An arginine in a loop of the target, 3-hydroxylacyl-ACP dehydratase from Thiodictyon, places a positive charge at a site that also takes in helical residues and a strand with backbone available for pairing. The binder is a 93-residue miniprotein. All structures and binding outcomes here are computer predictions, not measurements.

Target sequence (possibly a single domain): MSDSNDLCALLPHAAPMCLLDTLVSWDPESLVCTAVSHGDPHHPLRRNGRLAAVHAIEYACQATALHAALAARAAPDTAQRSLLAAVKEITLSQDYLDQIEAPLRISVWRELALGPSAIYRFLVEGGGLPVAGGRLTVVGGLGGCDQN

Starting binder: SDIETIPFTVPVVLDGRVITVFITIVVDDDDDDDDDDNYTATVSTDDGDRPVEVEPALYGGDDDELSFRVLIFLYDDDGDLVVFIQNLRYRRQ

The two are predicted to dock like this:
């Protein structure tokens, strides 16, 4: 059980904007996945035919949500985590994701779990070269899948 | 065509202070016949001349409700980019 379509099923409320493709590995503290959606001309974050590299943070956010979903399955009864995030310490080493021909590789590491919140560090790479990095704070515990 | 104007108020914490972000999403569902709804957004804050931008994306929706995933781009007092990611929900009339 690990075809690429299972990732989007684990990310509630990500469709139609599920950006991830393949889970490479994970453990309780980290996750690595890949994506190819940056090459899609219909990508929902493209503007004027370009996908700005700052949108790599959405890839990182979805990877942290995937990690949280997998960790919750390993520890049942975990409330669904919030999709609210603040991203700081952002580094960008590319201008545009759509110009990267290799798959994106997204790595996230959980540095702190604090009640309903967590802090992750992330790195996004393409073709072995850095694209984006940063620190992502996720706020959970809000019954986060409630759609008013 | 029908045009909907949807206001949201989003508090965020930046530089140790709460800043209120005002987001207005405009939905126009007849821009090219047979296409999905077209979404544009405007944004401001309650913090003076602070630059802010927003990028909405449809997260989910049907005839009754729209869910947006928005990225809010702000710069802190040091000039560093901080991005807030929020899910917003609107029940259609």
């Amino acid at each position: 059980m690990s075809d690429s379509n299972d990732l989007c099923a684990l990310l509630p409320h990500a469709a139609p904007m599920c950006l991830l493709d393949t889970l490479v590995s994970w453990d309780p503290e980290s996750l690595v996945c890949t994506a190819v959606s940056h090459g899609d001309p219909h990508h929902p974050l493209r503007r004027n035919g370009r996908l700005a590299a700052v949108h790599a943070i959405e890839y990182a956010c979805q990877a942290t949500a995937l990690h949280a979903a997998l960790a919750a399955r390993a520890a049942p009864d975990t409330a669904q985590r919030s999709l609210l995030a603040a991203v700081k310490e952002i580094t960008l080493s590319q201008d545009y994701l759509d110009q990267i021909e290799a798959p994106l590789r997204i790595s996230v590491w959980r540095e702190l779990a604090l009640g309903p919140s967590a802090i992750y560090r992330f790195l996004v790479e393409g073709g072995g070269l850095p694209v984006a990095g940063g620190r992502l704070t996720v706020v959970g515990g809000l019954g986060g899948c409630d759609q008013n | 065509s029908d045009i909907e104007t949807i206001p949201f108020t989003v508090p965020v914490v930046l530089d140790g202070r709460v800043i209120t972000v005002f987001i207005t999403i405009v939905v126009d569902d007849d821009d090219d016949d047979d296409d999905d709804d077209n979404y544009t957004a405007t944004v401001s804050t309650d913090d003076g001349d602070r630059p802010v931008e927003v990028e909405p994306a449809l997260y989910g929706g049907d005839d009754d409700e729209l869910s947006f995933r928005v990225l809010i781009f702000l710069y802190d007092d040091d000039g560093d980019l901080v991005v807030f990611i929020q899910n917003l929900r609107y029940r259609r009339q």

That arginine, R47, initially forms a salt bridge with binder E55, while binder R69 forms another with target E58. In the binder's sixth strand, V83 and I85 make backbone hydrogen bonds to target V87 and A85. Each step alters the parent sequence, meaning the best design so far, and all substitutions are in the binder.

The E55K/Q86A substitutions are predicted to enhance affinity for the target. On the fourth strand, K55 gives up the salt bridge to target R47 and lies against target V54 and H55, while A86 only grazes target L84, as glutamine did. The binder shifts: its R69 stops packing against target E58, and its L58 settles against target P16, P44 and L45. This nonpolar contact may outweigh the lost charge pair, although neither substitution is isolated. The variant becomes the parent sequence.

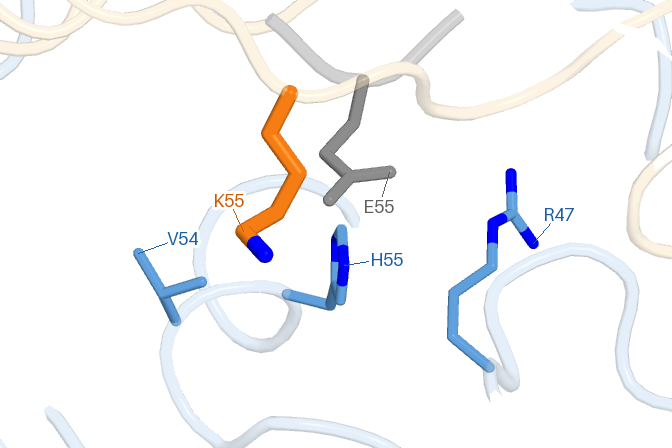
E55K with target R47, V54 and H55, showing the old side chain in gray, the new one in orange and target residues in blue. These views use one predicted model apiece and draw its polar contacts as dashes; the text counts only contacts that most of the models share.

The model suggests that K55A/L58V/F73L leaves affinity lower than before. All three side chains shrink. Binder L58 had rested against target P16, M17, P44, L45 and E58, whereas valine only brushes M17 and L45. A55 and the fifth-strand L73 likewise lose their packing against target V54, so the smaller residues appear unable to fill the space.

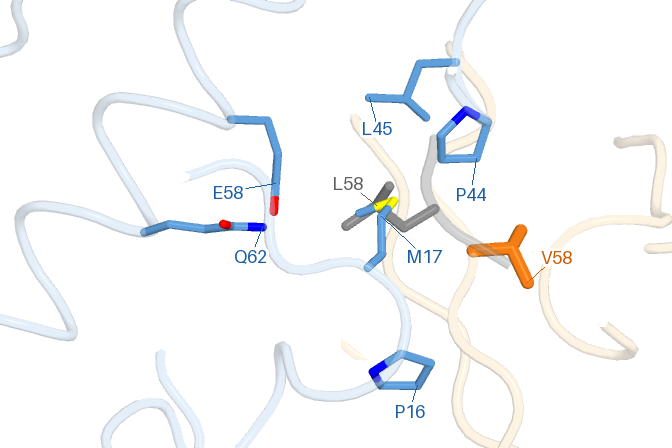
L58V with target P16, M17, P44, L45, E58 and Q62.

Predicted affinity for the P56E/A57I/L81F variant goes down sharply. E56 gains a salt bridge to target R47, I57 makes little contact, and F81 retains the leucine's contact with target I90. However, binder L58 loses target P16 and E58, and binder R89 approaches the like-charged target R81. These costs may exceed the value of the new salt bridge.

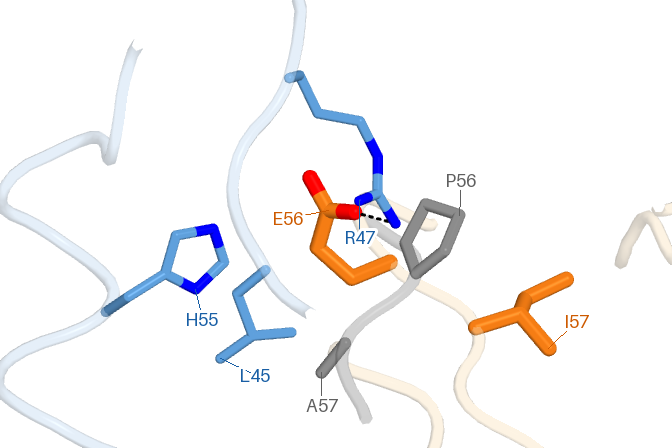
P56E and A57I with target L45, R47 and H55.

L58I/N87L probably impairs binding. On the sixth strand, L87 improves on the asparagine's glancing contacts, packing against target H13 and S82 and forming a backbone hydrogen bond with target L83. I58, however, keeps only a light touch on target M17. Isoleucine is the same size as leucine but branches nearer the backbone, which suggests that shape matters here.

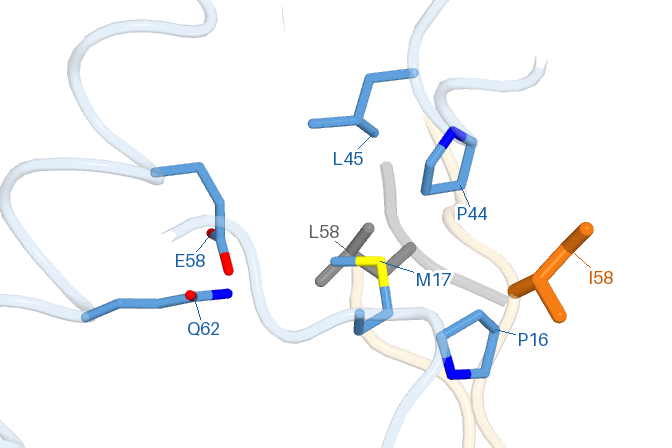
L58I with target P16, M17, P44, L45, E58 and Q62.

In the model, I6E/N87T/L88F underperforms the parent sequence. Positions 6 and 88 have no stable target contact before or after, and T87 remains marginal, near target S82 and L83. The binder moves, bringing its Y59 onto target M17 but taking its L58 off target P16, P44 and L45. The effect seems indirect and cannot be assigned to one substitution.

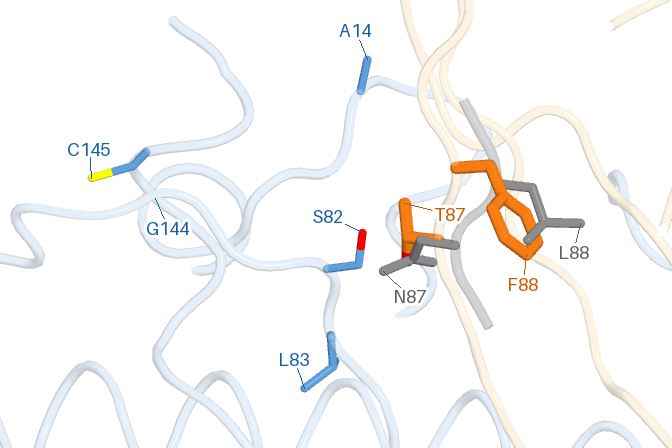
N87T and L88F with target A14, S82, L83, G144 and C145.

The L58V/L88F substitutions greatly reduce predicted affinity. V58 forfeits all the leucine's packing and merely skims target R47, while F88 only just reaches target Q147. New packing of binder R69 on target E58 and binder F84 on target L84 apparently cannot compensate. Shortening position 58 is a plausible cause, though F88 also appeared in the previous unfavorable set.

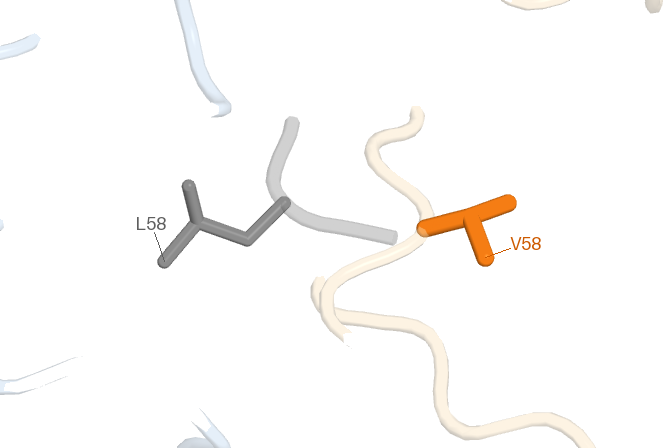
L58V, with the old binder overlaid on the new pose and no target residue near enough to draw.

The model suggests that L81H/N87P/R91P leaves affinity far lower than before. The more polar H81 loses the leucine's contact with target I90, and nearby binder V83 comes away from target I57. P87 does pack against target L83 and Q147, while position 91 stays out of stable contact. Proline lacks a backbone NH, so two of them may also disturb the pairing strand.

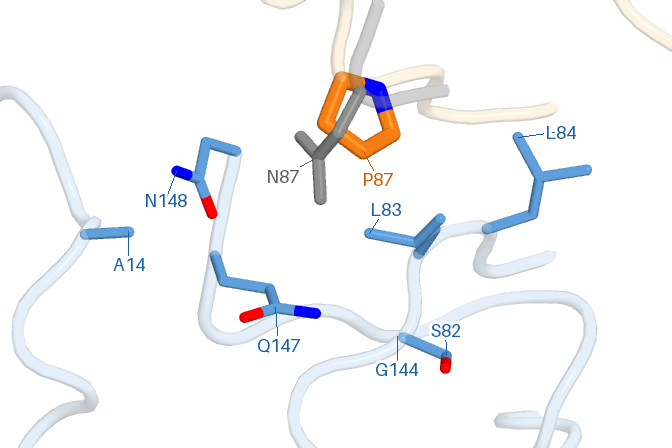
N87P with target A14, S82, L83, L84, G144, Q147 and N148.

Predicted affinity for the K55E/A57V/L71F variant goes up. E55 restores the salt bridge to target R47 and hydrogen-bonds to target H55. V57 packs against target M17, and the fifth-strand F71 covers target L45 and E58, where the smaller alanine and leucine made only slight contacts. Binder Y59 also gains target M17, and binder L88 gains target C145.

Binder L58 leaves target P16, P44 and L45, so its packing seems dispensable when other residues cover this region. Position 55 has now changed in both directions within favorable sets, which prevents crediting either charge alone. This variant becomes the parent sequence.

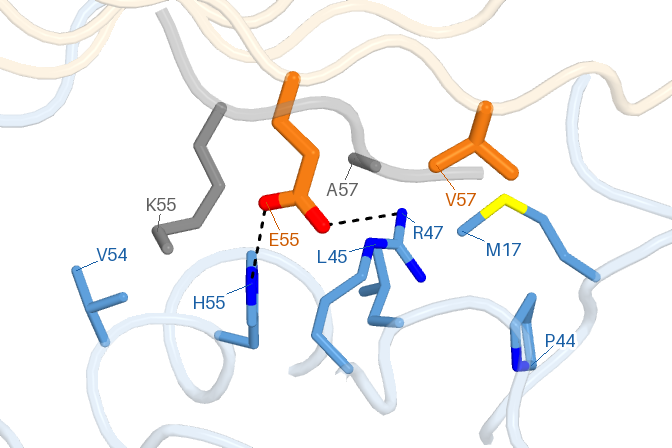
K55E and A57V with target M17, P44, L45, R47, V54 and H55.

Y59F/L81A/I85T probably impairs binding severely. The model finds no reliable placement for the binder, so new contacts cannot be read. In the parent sequence, Y59 packs against target P16 and M17, L81 against target I90, and I85 against target I57 and C61. Shortening L81 and making position 85 polar plausibly weaken the hydrophobic face of the pairing strand, although the lost tyrosine hydroxyl may also matter.

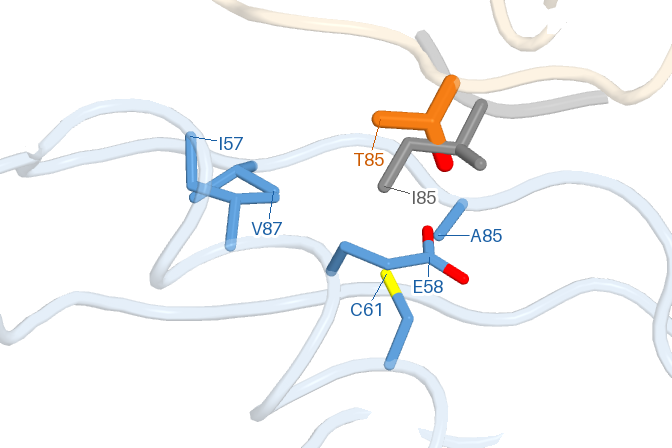
I85T with target I57, E58, C61, A85 and V87.

R17K/V26T/D80E roughly matches the parent sequence in predicted affinity. Positions 17 and 26 on the second strand and position 80 on the sixth make no lasting target contact with either residue, which fits the neutral result. The parent sequence is retained.

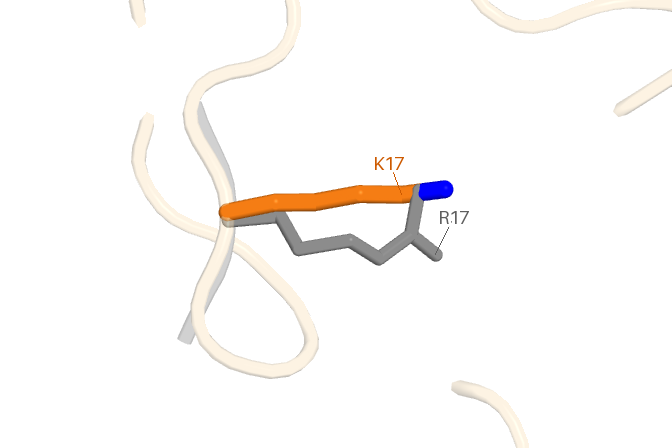
R17K, with no target residue close enough to show.

The E55W/I85Y/R91T substitutions are expected to reduce affinity substantially. W55 exchanges the salt bridge to target R47 and the hydrogen bond to target H55 for packing against target A52. Y85 keeps the isoleucine's contacts and adds a hydrogen bond to target E58, while T91 gains a backbone bond to target Q147. Losing the glutamate is a likely cost, but strain from the bulky tyrosine cannot be excluded.

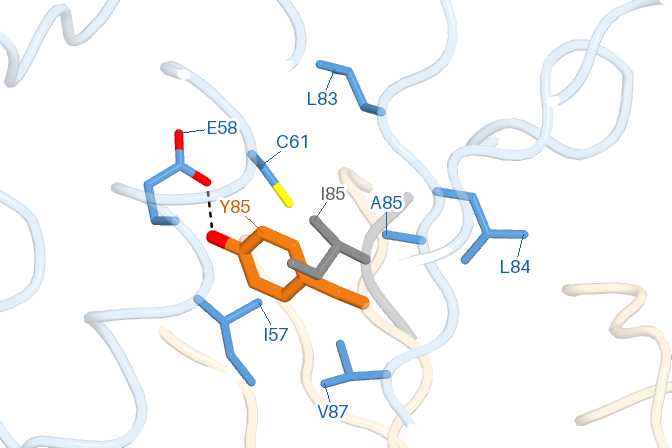
I85Y with target I57, E58, C61, L83, L84, A85 and V87.

The model suggests that P11M/A86E/R91M leaves affinity lower than before. M11, on the first strand, loses faint contacts with target L84 and G144, and M91 loses one with target N148. E86 packs against target L84, which alanine only grazed. Placing a charge against leucine may be unfavorable, but these small contact changes do not clearly explain the result.

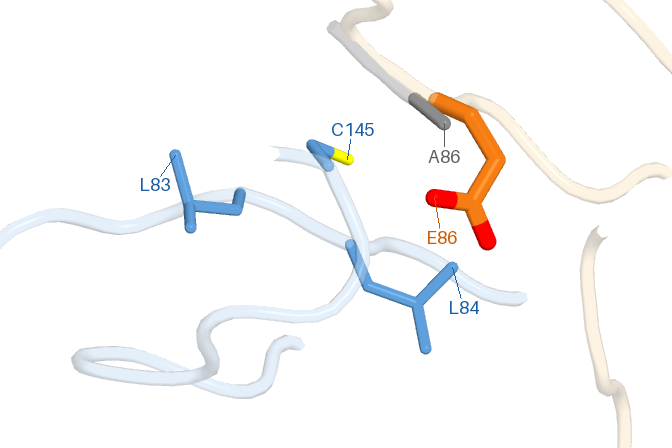
A86E with target L83, L84 and C145.

Predicted affinity for the R17K/V26T variant stays about the same. Both positions again lie clear of the target, and the earlier neutral result holds without D80E.

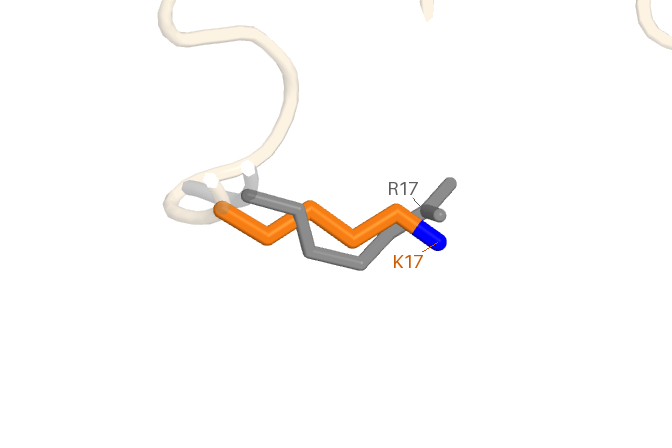
R17K, drawn without target residues because none lies nearby.

D2A/V26T probably makes little difference to binding. Removing the charge from loop position 2 changes no stable target contact, and T26 remains outside the interface. Neither substitution is carried forward.

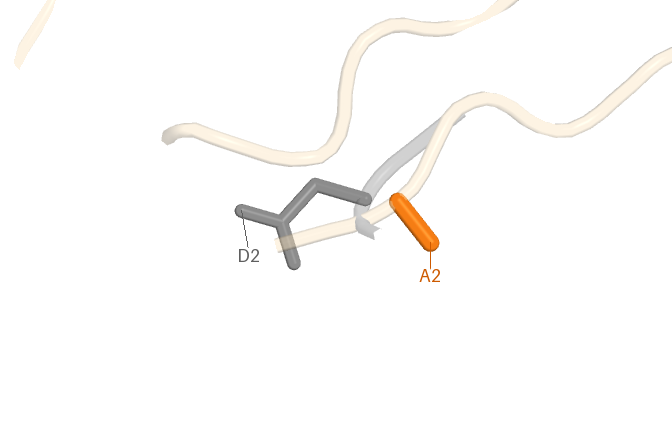
D2A, with no target residue within drawing range.

R69E/L81A/R91Y falls far below the parent sequence in predicted affinity, and the model cannot settle on a bound arrangement. The fifth-strand R69 had packed against target M17 and paired with target E58, which a glutamate would be expected to repel. L81A again shortens the side chain that reached target I90, while position 91 had only marginal contact. Either of the first two substitutions could account for the loss.

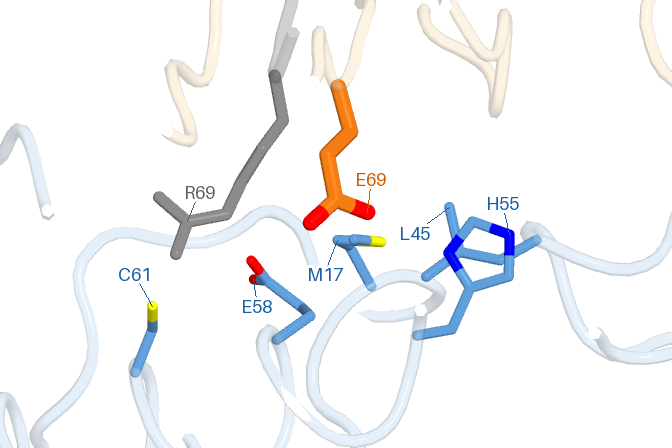
R69E with target M17, L45, H55, E58 and C61.

The F71V/V83T substitutions strongly reduce predicted affinity, and the binder's position becomes uncertain. Valine removes the ring that covered target L45 and E58. Threonine resembles valine in shape but introduces a hydroxyl where V83 packed between target I57 and I90. Both plausibly erode hydrophobic packing, and their effects are not separated.

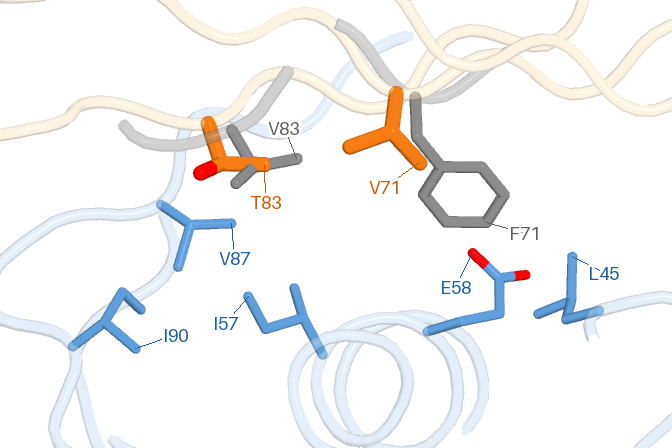
V83T and F71V with target L45, I57, E58, V87 and I90.

The best design overall is the K55E/A57V/L71F variant, which differs from the start by A57V/L71F/Q86A because position 55 returns to glutamate. Its predicted binding is far better than that of the starting binder, and its interface is modelled with confidence.

Final binder: SDIETIPFTVPVVLDGRVITVFITIVVDDDDDDDDDDNYTATVSTDDGDRPVEVEPVLYGGDDDELSFRVFIFLYDDDGDLVVFIANLRYRRQ

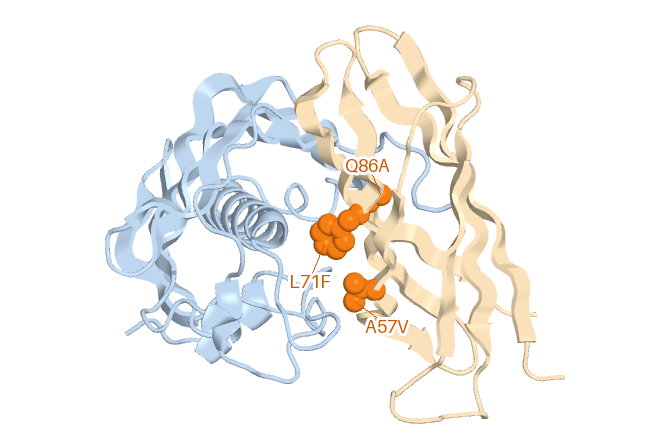
The final complex, with the target in pale blue, the binder in pale orange and side chains that differ from the start as orange spheres.

The predictions favor a binder strand that pairs with target A85 and V87 and presents aliphatic side chains: L81 toward target I90, V83 toward target I57 and I90, and I85 toward target I57 and C61. Beside it, they favor nonpolar cover for target P16, M17, L45 and V54, supplied by binder V57, Y59, F71 and F73. In the earlier pose, where position 58 covers much of this patch, variants with leucine there fare better than those with valine or isoleucine.

Complementary charges complete the modelled interface, with binder E55 facing target R47, binder R69 facing target E58 and binder R89 facing target D146, although the first pair can be traded for packing. Positions 2, 17, 26 and 80 tolerate the substitutions tried. Because substitutions come in sets, the warnings are inferences: the predictions disfavor small or polar residues at the packed positions, prolines in the pairing strand, an acid opposite target E58, and new contacts gained at the expense of established ones.